Client: The target is a DUF1488 family protein from Comamonas, and the starting binder is a nanobody. Both are numbered sequentially along the chain shown.
Target sequence: MDQMDAGATYAMSPRRVVFEYQANNEARSAAISGDALERLTGAKDLAGAQQSLEAYRAHWQEIHGLAATKHDQGQEPVVIRVGDIPAS
Starting nanobody: EVQLVESGGGLVQAGESLRLSCAASGSTSSFNRQGWYRQPPGKQREGVAAITSDGDIYYAESVKGRFAISKANAKNTVYLQMNSLRPEDTAVYYCKVIYDIYDYWGQGTQVTVSS

Folding the sequences together gives this model.
């Protein structure tokens, strides 16, 4: 059963959130880029760790769903980029 | 690449303690996360405890107050101290590290707790 990853971490160069999600009943890691996270949440500037992690936590279900989709398409490692976020 | 070796498993009686060790070899760069997972008989593998690169520590609710994760930086080793063991803690215990976006798993060590 998948759940919000309380242990998600923020990284620079590039800025991103690294998190753990479930795919095929296994815990797997992935990342979402800062740009993708901003587009997903509508935030204009997630320049720091706390803001980025809060945005991840608030939208974790959608983020994990995107990661699972990319995993099912055979991607390894999974990185969610701005192009993966539907235009709204 | 990173290789992980778990040790310290075994058969104990309820109420006793065990300490698991996970030694990492290969790359010794900092990890995003180092942690322990377990797979009880007939169940999916579940998270037990983790320590992040920021030093934050997380536990599953079922083990809080009984298990303690720690690491020895000089030995590139992470530990799981398991106190007040219960039959429900019976599982294969796996060490896992996350390096950047890559997952590395140990092969597992059996812990069996008899009533």
């Amino acid at each position: 059963m998948d759940q919000m990853d309380a242990g998600a971490t923020y990284a620079m160069s590039p800025r991103r959130v690294v998190f753990e999600y479930q795919a095929n009943n296994e815990a797997r890691s992935a990342a979402i880029s800062g740009d993708a996270l901003e587009r997903l949440t509508g935030a204009k500037d997630l320049a720091g760790a706390q803001q980025s992690l809060e945005a991840y936590r608030a939208h974790w279900q959608e983020i994990h769903g995107l990661a699972a989709t990319k995993h099912d398409q055979g991607q390894e490692p999974v990185v969610i980029r701005v192009g993966d976020i539907p235009a709204s | 690449e990173v290789q992980l070796v778990e040790s310290g498993g075994g058969l104990v009686q309820a109420g006793e303690s065990l300490r698991l060790s996970c030694a990492a070899s290969g790359s010794t760069s900092s990890f995003n996360r180092q942690g322990w997972y377990r797979q009880p008989p007939g169940k999916q593998r579940e998270g037990v405890a983790a320590i992040t690169s920021d030093g934050d520590i997380y536990y599953a609710e079922s083990v809080k107050g009984r298990f303690a994760i720690s690491k020895a930086n000089a030995k590139n080793t992470v530990y799981l101290q398991m106190n007040s063991l219960r039959p429900e803690d019976t599982a294969v215990y796996y060490c896992k590290v996350i390096y950047d976006i890559y997952d590395y798993w140990g092969q597992g060590t059996q812990v069996t707790v008899s009533s």

Consultant: One caution covers everything here: the structures and the effects on binding are a prediction model's reasonable guesses, and nothing has been measured.

Client: Step one makes three swaps in CDR3: I to T at position 101, Y to W at position 102 and D to E at position 103. What do the old residues do?

Consultant: I101 makes a backbone hydrogen bond to target S29 and rests against target A31 and P77. Y102 also sits on P77. D103 lies against target R28 and S29 and hydrogen-bonds to S29, both side chain and backbone, though target E20 is a like charge nearby. Together the swaps are predicted to be very harmful. The model no longer settles on a dependable placement, so there are no new contacts to read. One possible factor is that T is smaller and more polar than I beside A31 and P77, but the blame can't be divided among three swaps.

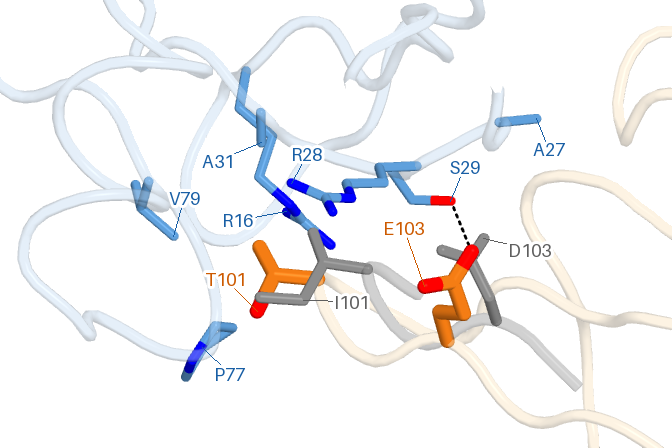
I to T at position 101 and D to E at position 103, with the old side chains in gray, the new ones in orange and target residues including R28, S29, A31 and P77 in blue. Here and below, any dashes link polar atoms that lie close in one sampled model; some don't hold up in repeat predictions, and the text doesn't count them.

Client: So the starting design is still the parent. Next is a single swap in CDR1, R to L at position 33. What is at stake?

Consultant: R33 forms salt bridges with target D5 and E20, hydrogen-bonds to the backbone of G7 and lies against G7. The predicted effect of the swap is strongly negative, and the complex loses its reliable pose. L has no charge to offer two acidic residues, which probably explains the loss.

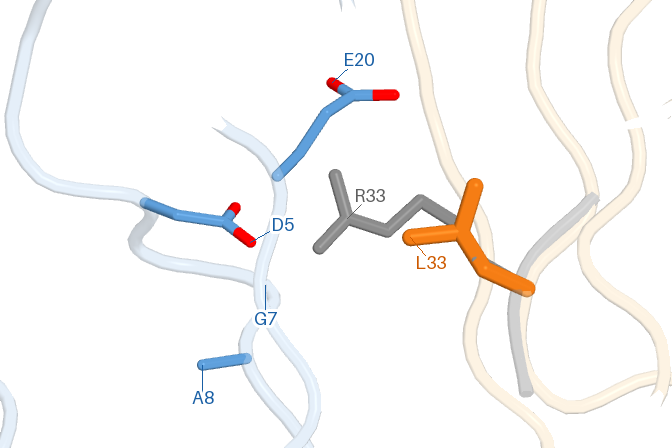
R to L at position 33, laid onto the parent's pose, with target residues D5, G7, A8 and E20.

Client: The parent is unchanged, then. Step three goes back to position 101 with a lone swap, I to Y. Does the larger ring fit?

Consultant: The I it replaces has its backbone hydrogen bond to S29 and its contacts with A31 and P77. This swap is predicted to be harmless: affinity stays about level, and the parent is kept. Y101 holds the backbone bond and reaches A30, A31, P77 and V79. Elsewhere, binder Y37 gains contact with A27 while T52 loses T9. The wider nonpolar contact may be offset by small losses like that one.

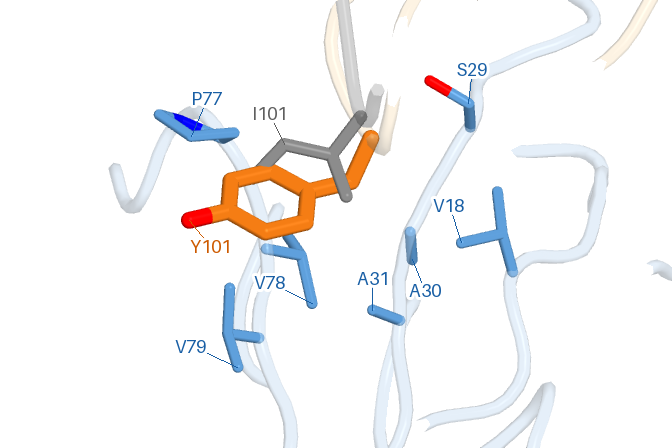
I to Y at position 101, with target residues including S29, A30, A31, P77 and V79.

Client: Step four combines N to Y at position 32 in CDR1 with I to Y at position 98 and D to S at position 103, both in CDR3. What do those three touch in the parent?

Consultant: N32 only grazes target T9 and V18. I98 rests on S29, and D103 has its contacts with R28 and its hydrogen bonds to S29. Predicted affinity falls steeply, with no trustworthy pose left. Losing the negative charge at 103 is a plausible contributor, but this step can't separate it from the two added rings.

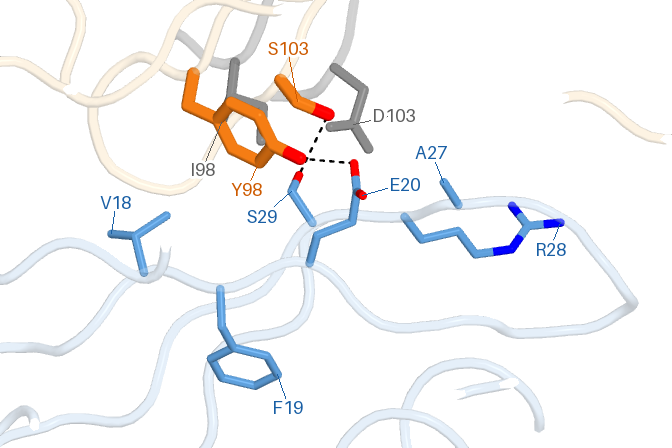
I to Y at position 98 and D to S at position 103, with target residues including V18, E20, R28 and S29.

Client: Step five separates one of them: D to S at position 103 alone, on the same parent. Is that swap enough to matter?

Consultant: It is. By itself it is predicted to be very harmful, again without a firm placement. D103 was lying against R28 and hydrogen-bonding to S29. S is polar but shorter and uncharged, so it likely can't replace what D offers beside the positive R28.

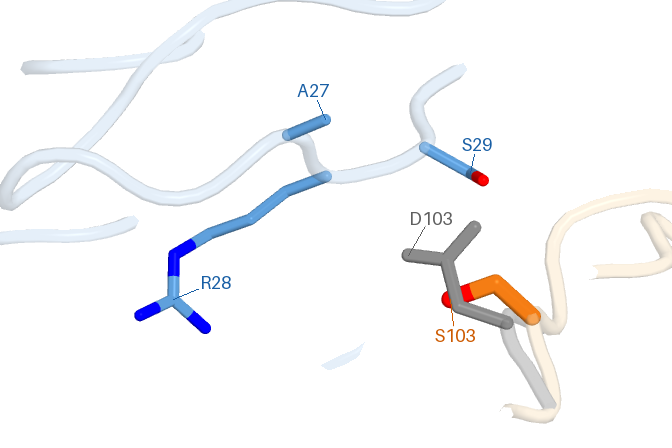
D to S at position 103, with target residues A27, R28 and S29.

Client: The parent stays. Step six swaps R to L at position 33, Y to A at position 102 and D to Y at position 103. What would that remove?

Consultant: It would remove R33's salt bridges with D5 and E20, Y102's contact with P77, and D103's contacts with R28 and S29. The predicted effect is strongly negative, and the pose can't be relied on. R to L at 33 was already very harmful alone, so that lost charge probably accounts for much of this. What the other two add is unknown.

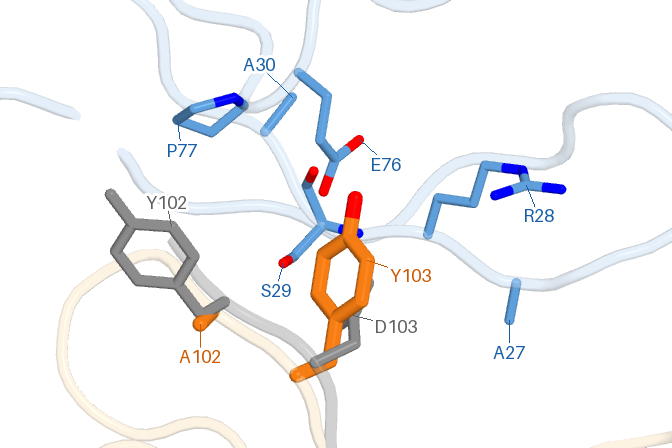
Y to A at position 102 and D to Y at position 103, laid onto the parent's pose, with target residues including R28, S29, E76 and P77.

Client: Step seven takes N to Y at position 32, Y to F at position 58 in CDR2 and I to N at position 101. What is there beforehand?

Consultant: N32 has its light touch on T9 and V18. Y58 hydrogen-bonds to the backbone of A6 and covers A6 and G7. I101 has its backbone bond to S29 and its contacts with A31 and P77. The trio is predicted to be harmful, though less drastically than most of the losses so far, and here the pose can be read. Y32 meets A11 and V18 and hydrogen-bonds to R16. F58 keeps A6 and G7 but loses the hydrogen bond. N101 also bonds to R16 and keeps S29 and P77, but gives up A31. Y102 gains E76, while R33 no longer rests on G7. The new polar contacts apparently don't repay the losses, though which swap costs most is unclear.

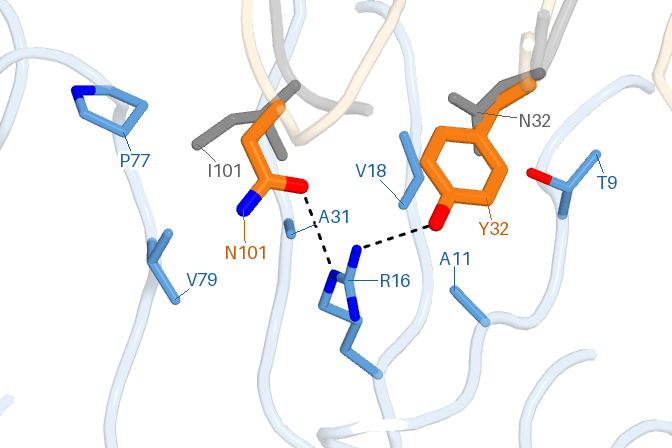
N to Y at position 32 and I to N at position 101, with target residues including A11, R16, V18, A31 and P77.

Client: Then the starting design remains the parent. Step eight is N to Y at position 32 alone. Does it do better without its companions?

Consultant: N32 has little to lose, just that slight contact with T9 and V18. Even so, predicted affinity drops sharply and the placement becomes unreliable. A bulky aromatic ring may crowd this spot, but the contacts don't show why the swap looks worse alone than in the trio.

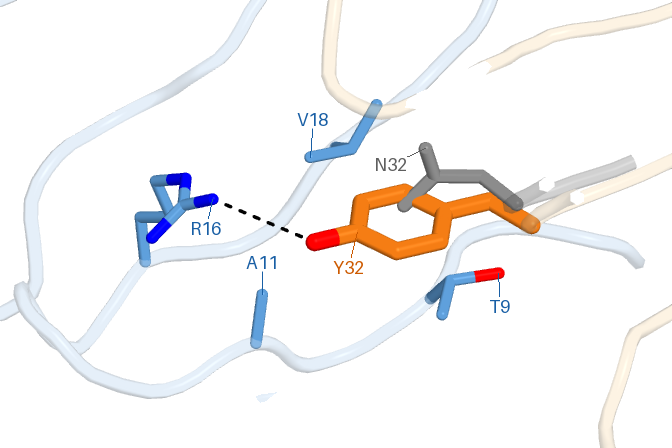
N to Y at position 32, with target residues T9, A11, R16 and V18.

Client: Step nine returns to position 103 with D to N, close to the original in size. Does that rescue it?

Consultant: This is a sharp test, because N keeps the size and polarity of D but drops the negative charge that sits by R28. The swap is predicted to be very harmful, and no dependable pose survives. With S failing here too, the charge itself seems to matter, even with E20 nearby.

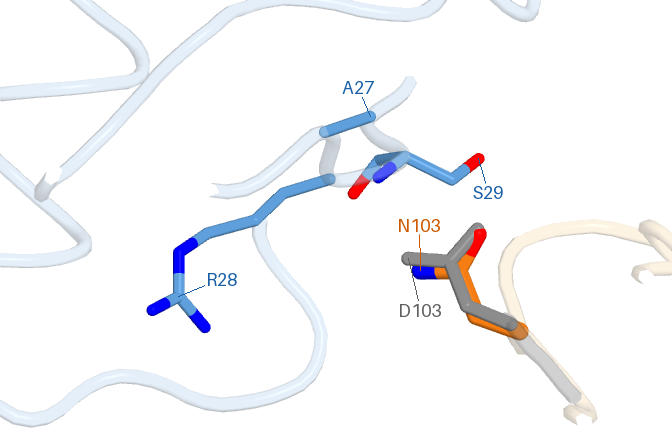
D to N at position 103, with target residues A27, R28 and S29.

Client: Step ten tries N to E at position 32, I to V at position 101 and Y to R at position 102, still on the starting design. What are they replacing?

Consultant: They replace N32's faint contact with T9 and V18, I101's backbone bond to S29 with its contacts on A31 and P77, and Y102's contact with P77. The predicted effect is strongly positive, so this triple becomes the new parent. E32 now rests on V18. V101 keeps the backbone bond and touches A30, A31 and P77. R102 stays on P77 and adds a salt bridge with E76. Y37 gains A27, while D100 loses its salt bridge with R16. The new pairing of opposite charges at E76 is a likely contributor, but the three swaps can't be ranked.

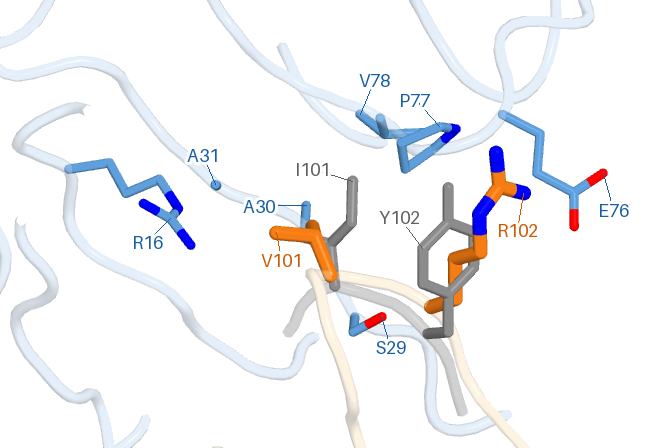
I to V at position 101 and Y to R at position 102, with target residues including S29, A30, A31, E76 and P77.

Client: Working from that new parent, step eleven swaps S to D at position 53 in CDR2, and I to M at position 98 and D to K at position 100 in CDR3. What do they touch now?

Consultant: Not much. S53 brushes T9, I98 rests on S29, and D100 lies near R16 and P77 with only slight contact. The set is predicted to be harmful, so the parent holds. M98 gains V18 and keeps S29, but D53 has no lasting contact, K100 just skims P77, and V101 loses its backbone bond to S29. K also puts a positive charge where D sat near the positive R16, which may hurt, though the three effects can't be separated.

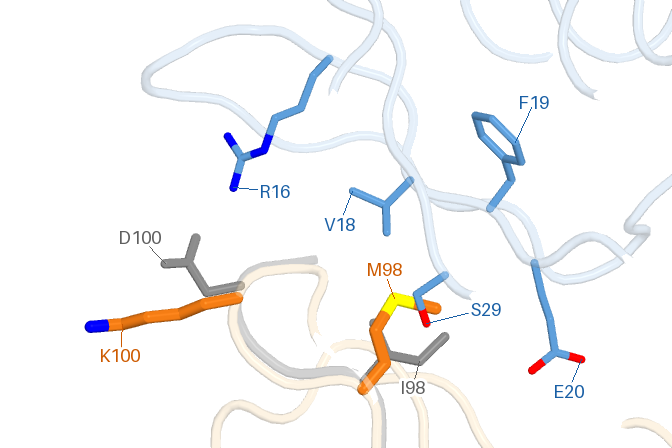
I to M at position 98 and D to K at position 100, with target residues including R16, V18, E20 and S29.

Client: Step twelve pairs R to K at position 33 with D to F at position 54 in CDR2 and D to N at position 103. Can K stand in for R?

Consultant: In the parent, R33 bridges D5 and E20 and bonds to the backbone of G7, D54 grazes T9, and D103 holds R28 and S29. The step is predicted to be very harmful. Yet K33 keeps every one of R33's contacts, and F54 reaches Y10. N103 keeps just one hydrogen bond to S29 and loses R28. E32 gains a salt bridge with R16 and I98 gains E20, while Y37 loses A27, T52 loses G7 and K96 loses its bond to the backbone of A27. The missing charge at 103 is the likeliest cause, since that swap also failed alone in the earlier parent. K at 33 remains untested by itself.

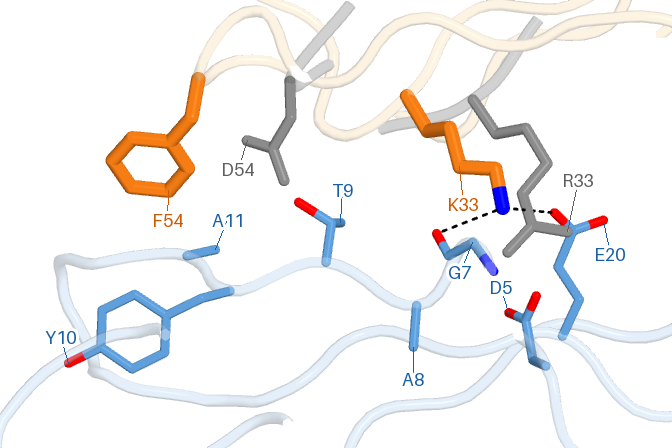
R to K at position 33 and D to F at position 54, with target residues including D5, G7, Y10 and E20.

Client: Step thirteen is V to Y at position 101. Y was harmless there in the starting design, so is it harmless here?

Consultant: Not this time. V101 has its backbone bond to S29 and its contacts with A30, A31 and P77, and replacing it sends predicted affinity down sharply, with no firm pose. The same side chain gets opposite verdicts in two parents, so its neighbours must matter. The larger Y may not fit beside E32 and R102, but the contacts can't confirm that.

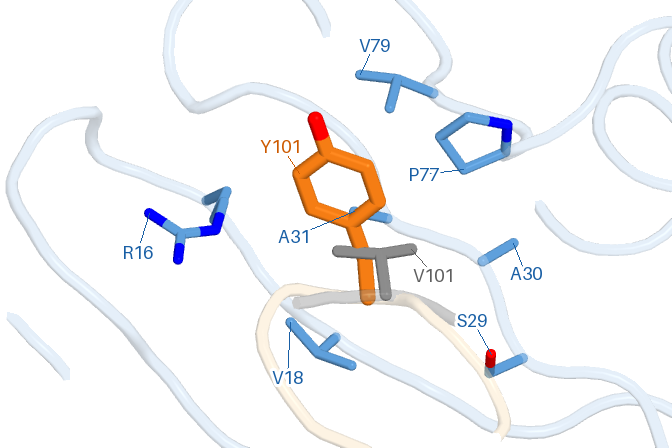
V to Y at position 101, with target residues including S29, A30, A31, P77 and V79.

Client: The step-ten design is still the parent. Step fourteen swaps R to Y at position 33, T to K at position 52 in CDR2 and D to T at position 100. What do those residues do?

Consultant: R33 has its salt bridges with D5 and E20, T52 sits on G7 and T9, and D100 has only a slight touch on R16 and P77. The predicted effect is strongly negative, and the placement is lost. Y at 33 carries no positive charge for the two acids, which fits the earlier failure of L. What K52 and T100 contribute stays open.

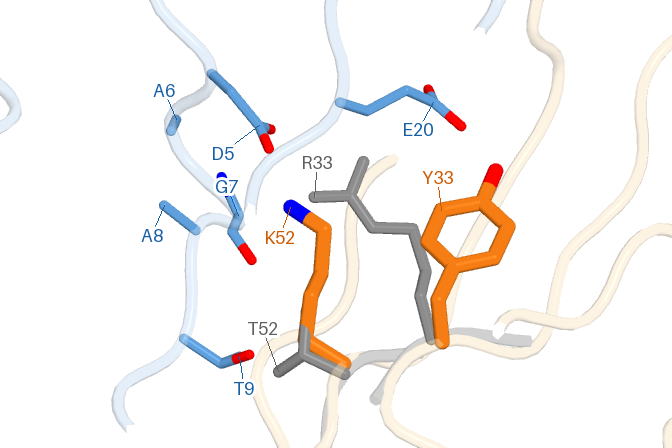
R to Y at position 33 and T to K at position 52, laid onto the parent's pose, with target residues including D5, G7, T9 and E20.

Client: Step fifteen is S to F at position 53. Can a large ring find something to hold at this edge?

Consultant: S53 has only a faint contact with T9. The swap is predicted to be harmful, plainly but not drastically. F53 makes no steady contact with the target, so a large nonpolar ring is probably left without a partner.

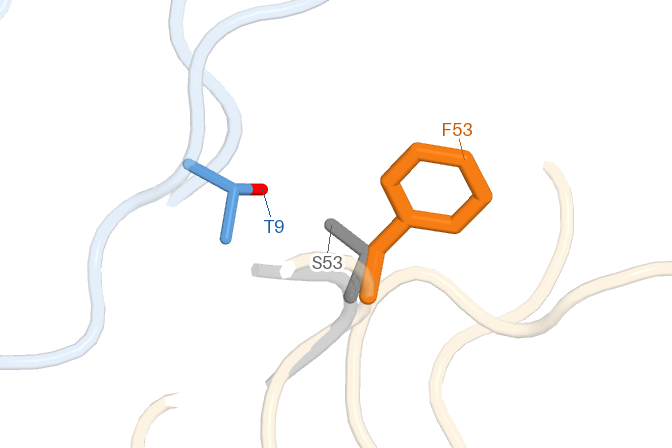
S to F at position 53, with target residue T9.

Client: Same parent again. Step sixteen takes E to R at position 32, I to V at position 98 and V to S at position 101. What is being traded?

Consultant: E32 rests on V18, I98 on S29, and V101 on A30, A31 and P77 while its backbone bonds to S29. Predicted affinity decreases greatly, with no pose worth reading. S is small and polar where V met nonpolar surface, and R32 brings a positive charge into the neighbourhood of R16. Either could contribute, and neither is isolated.

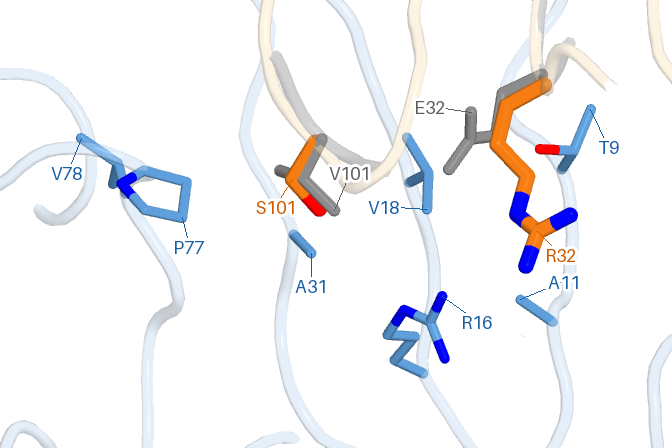
E to R at position 32 and V to S at position 101, with target residues including R16, V18, A31 and P77.

Client: Step seventeen is D to N at position 56 in CDR2. Does that residue meet the target at all?

Consultant: It has no steady contact in the parent. The swap is nevertheless predicted to be helpful, a plain gain, so it is carried forward into a new parent. N56 makes no steady contact either. The swap removes a negative charge, but the contacts don't explain the benefit.

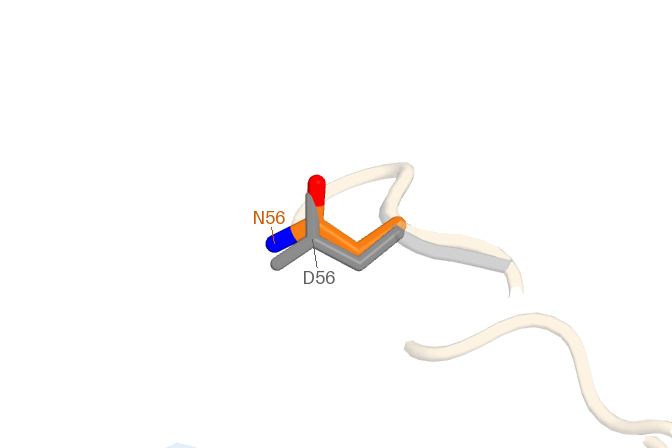
D to N at position 56, with no target residue close enough to be drawn.

Client: With N56 in place, step eighteen swaps K to L at position 96 in CDR3. What does K96 hold?

Consultant: It forms a salt bridge with E20 and hydrogen-bonds to the backbone of A27. The swap is predicted to be very harmful, leaving no reliable pose. L can't pair with an acid or make that hydrogen bond, which likely explains the drop.

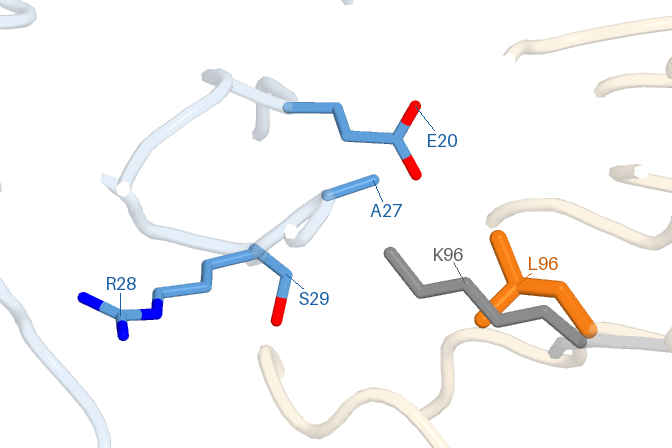
K to L at position 96, laid onto the parent's pose, with target residues E20, A27, R28 and S29.

Client: Which design stands at the end?

Consultant: The step-seventeen parent does. It carries E32, N56, V101 and R102, and its predicted affinity is far above the starting design's.
Final nanobody: EVQLVESGGGLVQAGESLRLSCAASGSTSSFERQGWYRQPPGKQREGVAAITSDGNIYYAESVKGRFAISKANAKNTVYLQMNSLRPEDTAVYYCKVIYDVRDYWGQGTQVTVSS

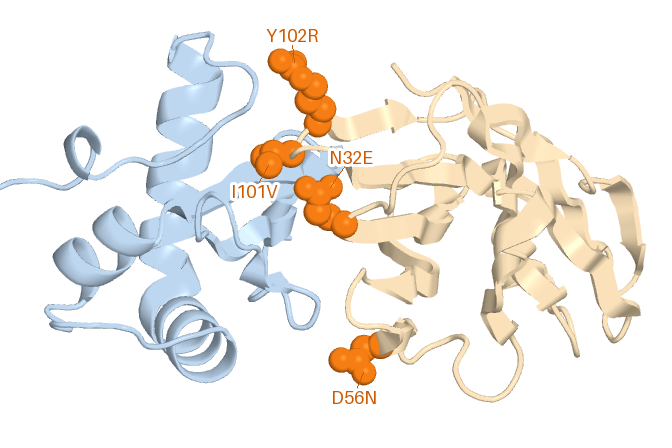
The whole final complex, with the target in pale blue, the nanobody in pale orange and the side chains that differ from the start as orange spheres.

Client: What does this target want from a binder?

Consultant: The predictions favor matching its charges first. Target D5 and E20 call for positive side chains: R at 33 and K at 96, since L fails alone at either position. K at 33 keeps the contacts, but its own effect is unknown. Beside R28 and S29, position 103 favors D. Neutral S and N each fail alone there, and E has been tried only in company.

At 101, facing A30, A31 and P77, a modest nonpolar side chain suits best. V sits in the best design and I in the start, while Y depends on its neighbours. The polar T, N and S appear only in losing combinations. R at 102 can pair with E76, and E at 32 can rest on V18, but both arrived in the same successful triple as V101, so their separate worth is unproven. Y at 32 is better avoided, as it fails alone.

Around the edge, Y58 holds A6 and G7, and T52 covers G7 and T9. Both are reasonable to keep, though neither has been tested alone. A large F at 53 is disfavored. N at 56 is favored without touching the target, a reminder that contacts don't explain every predicted gain.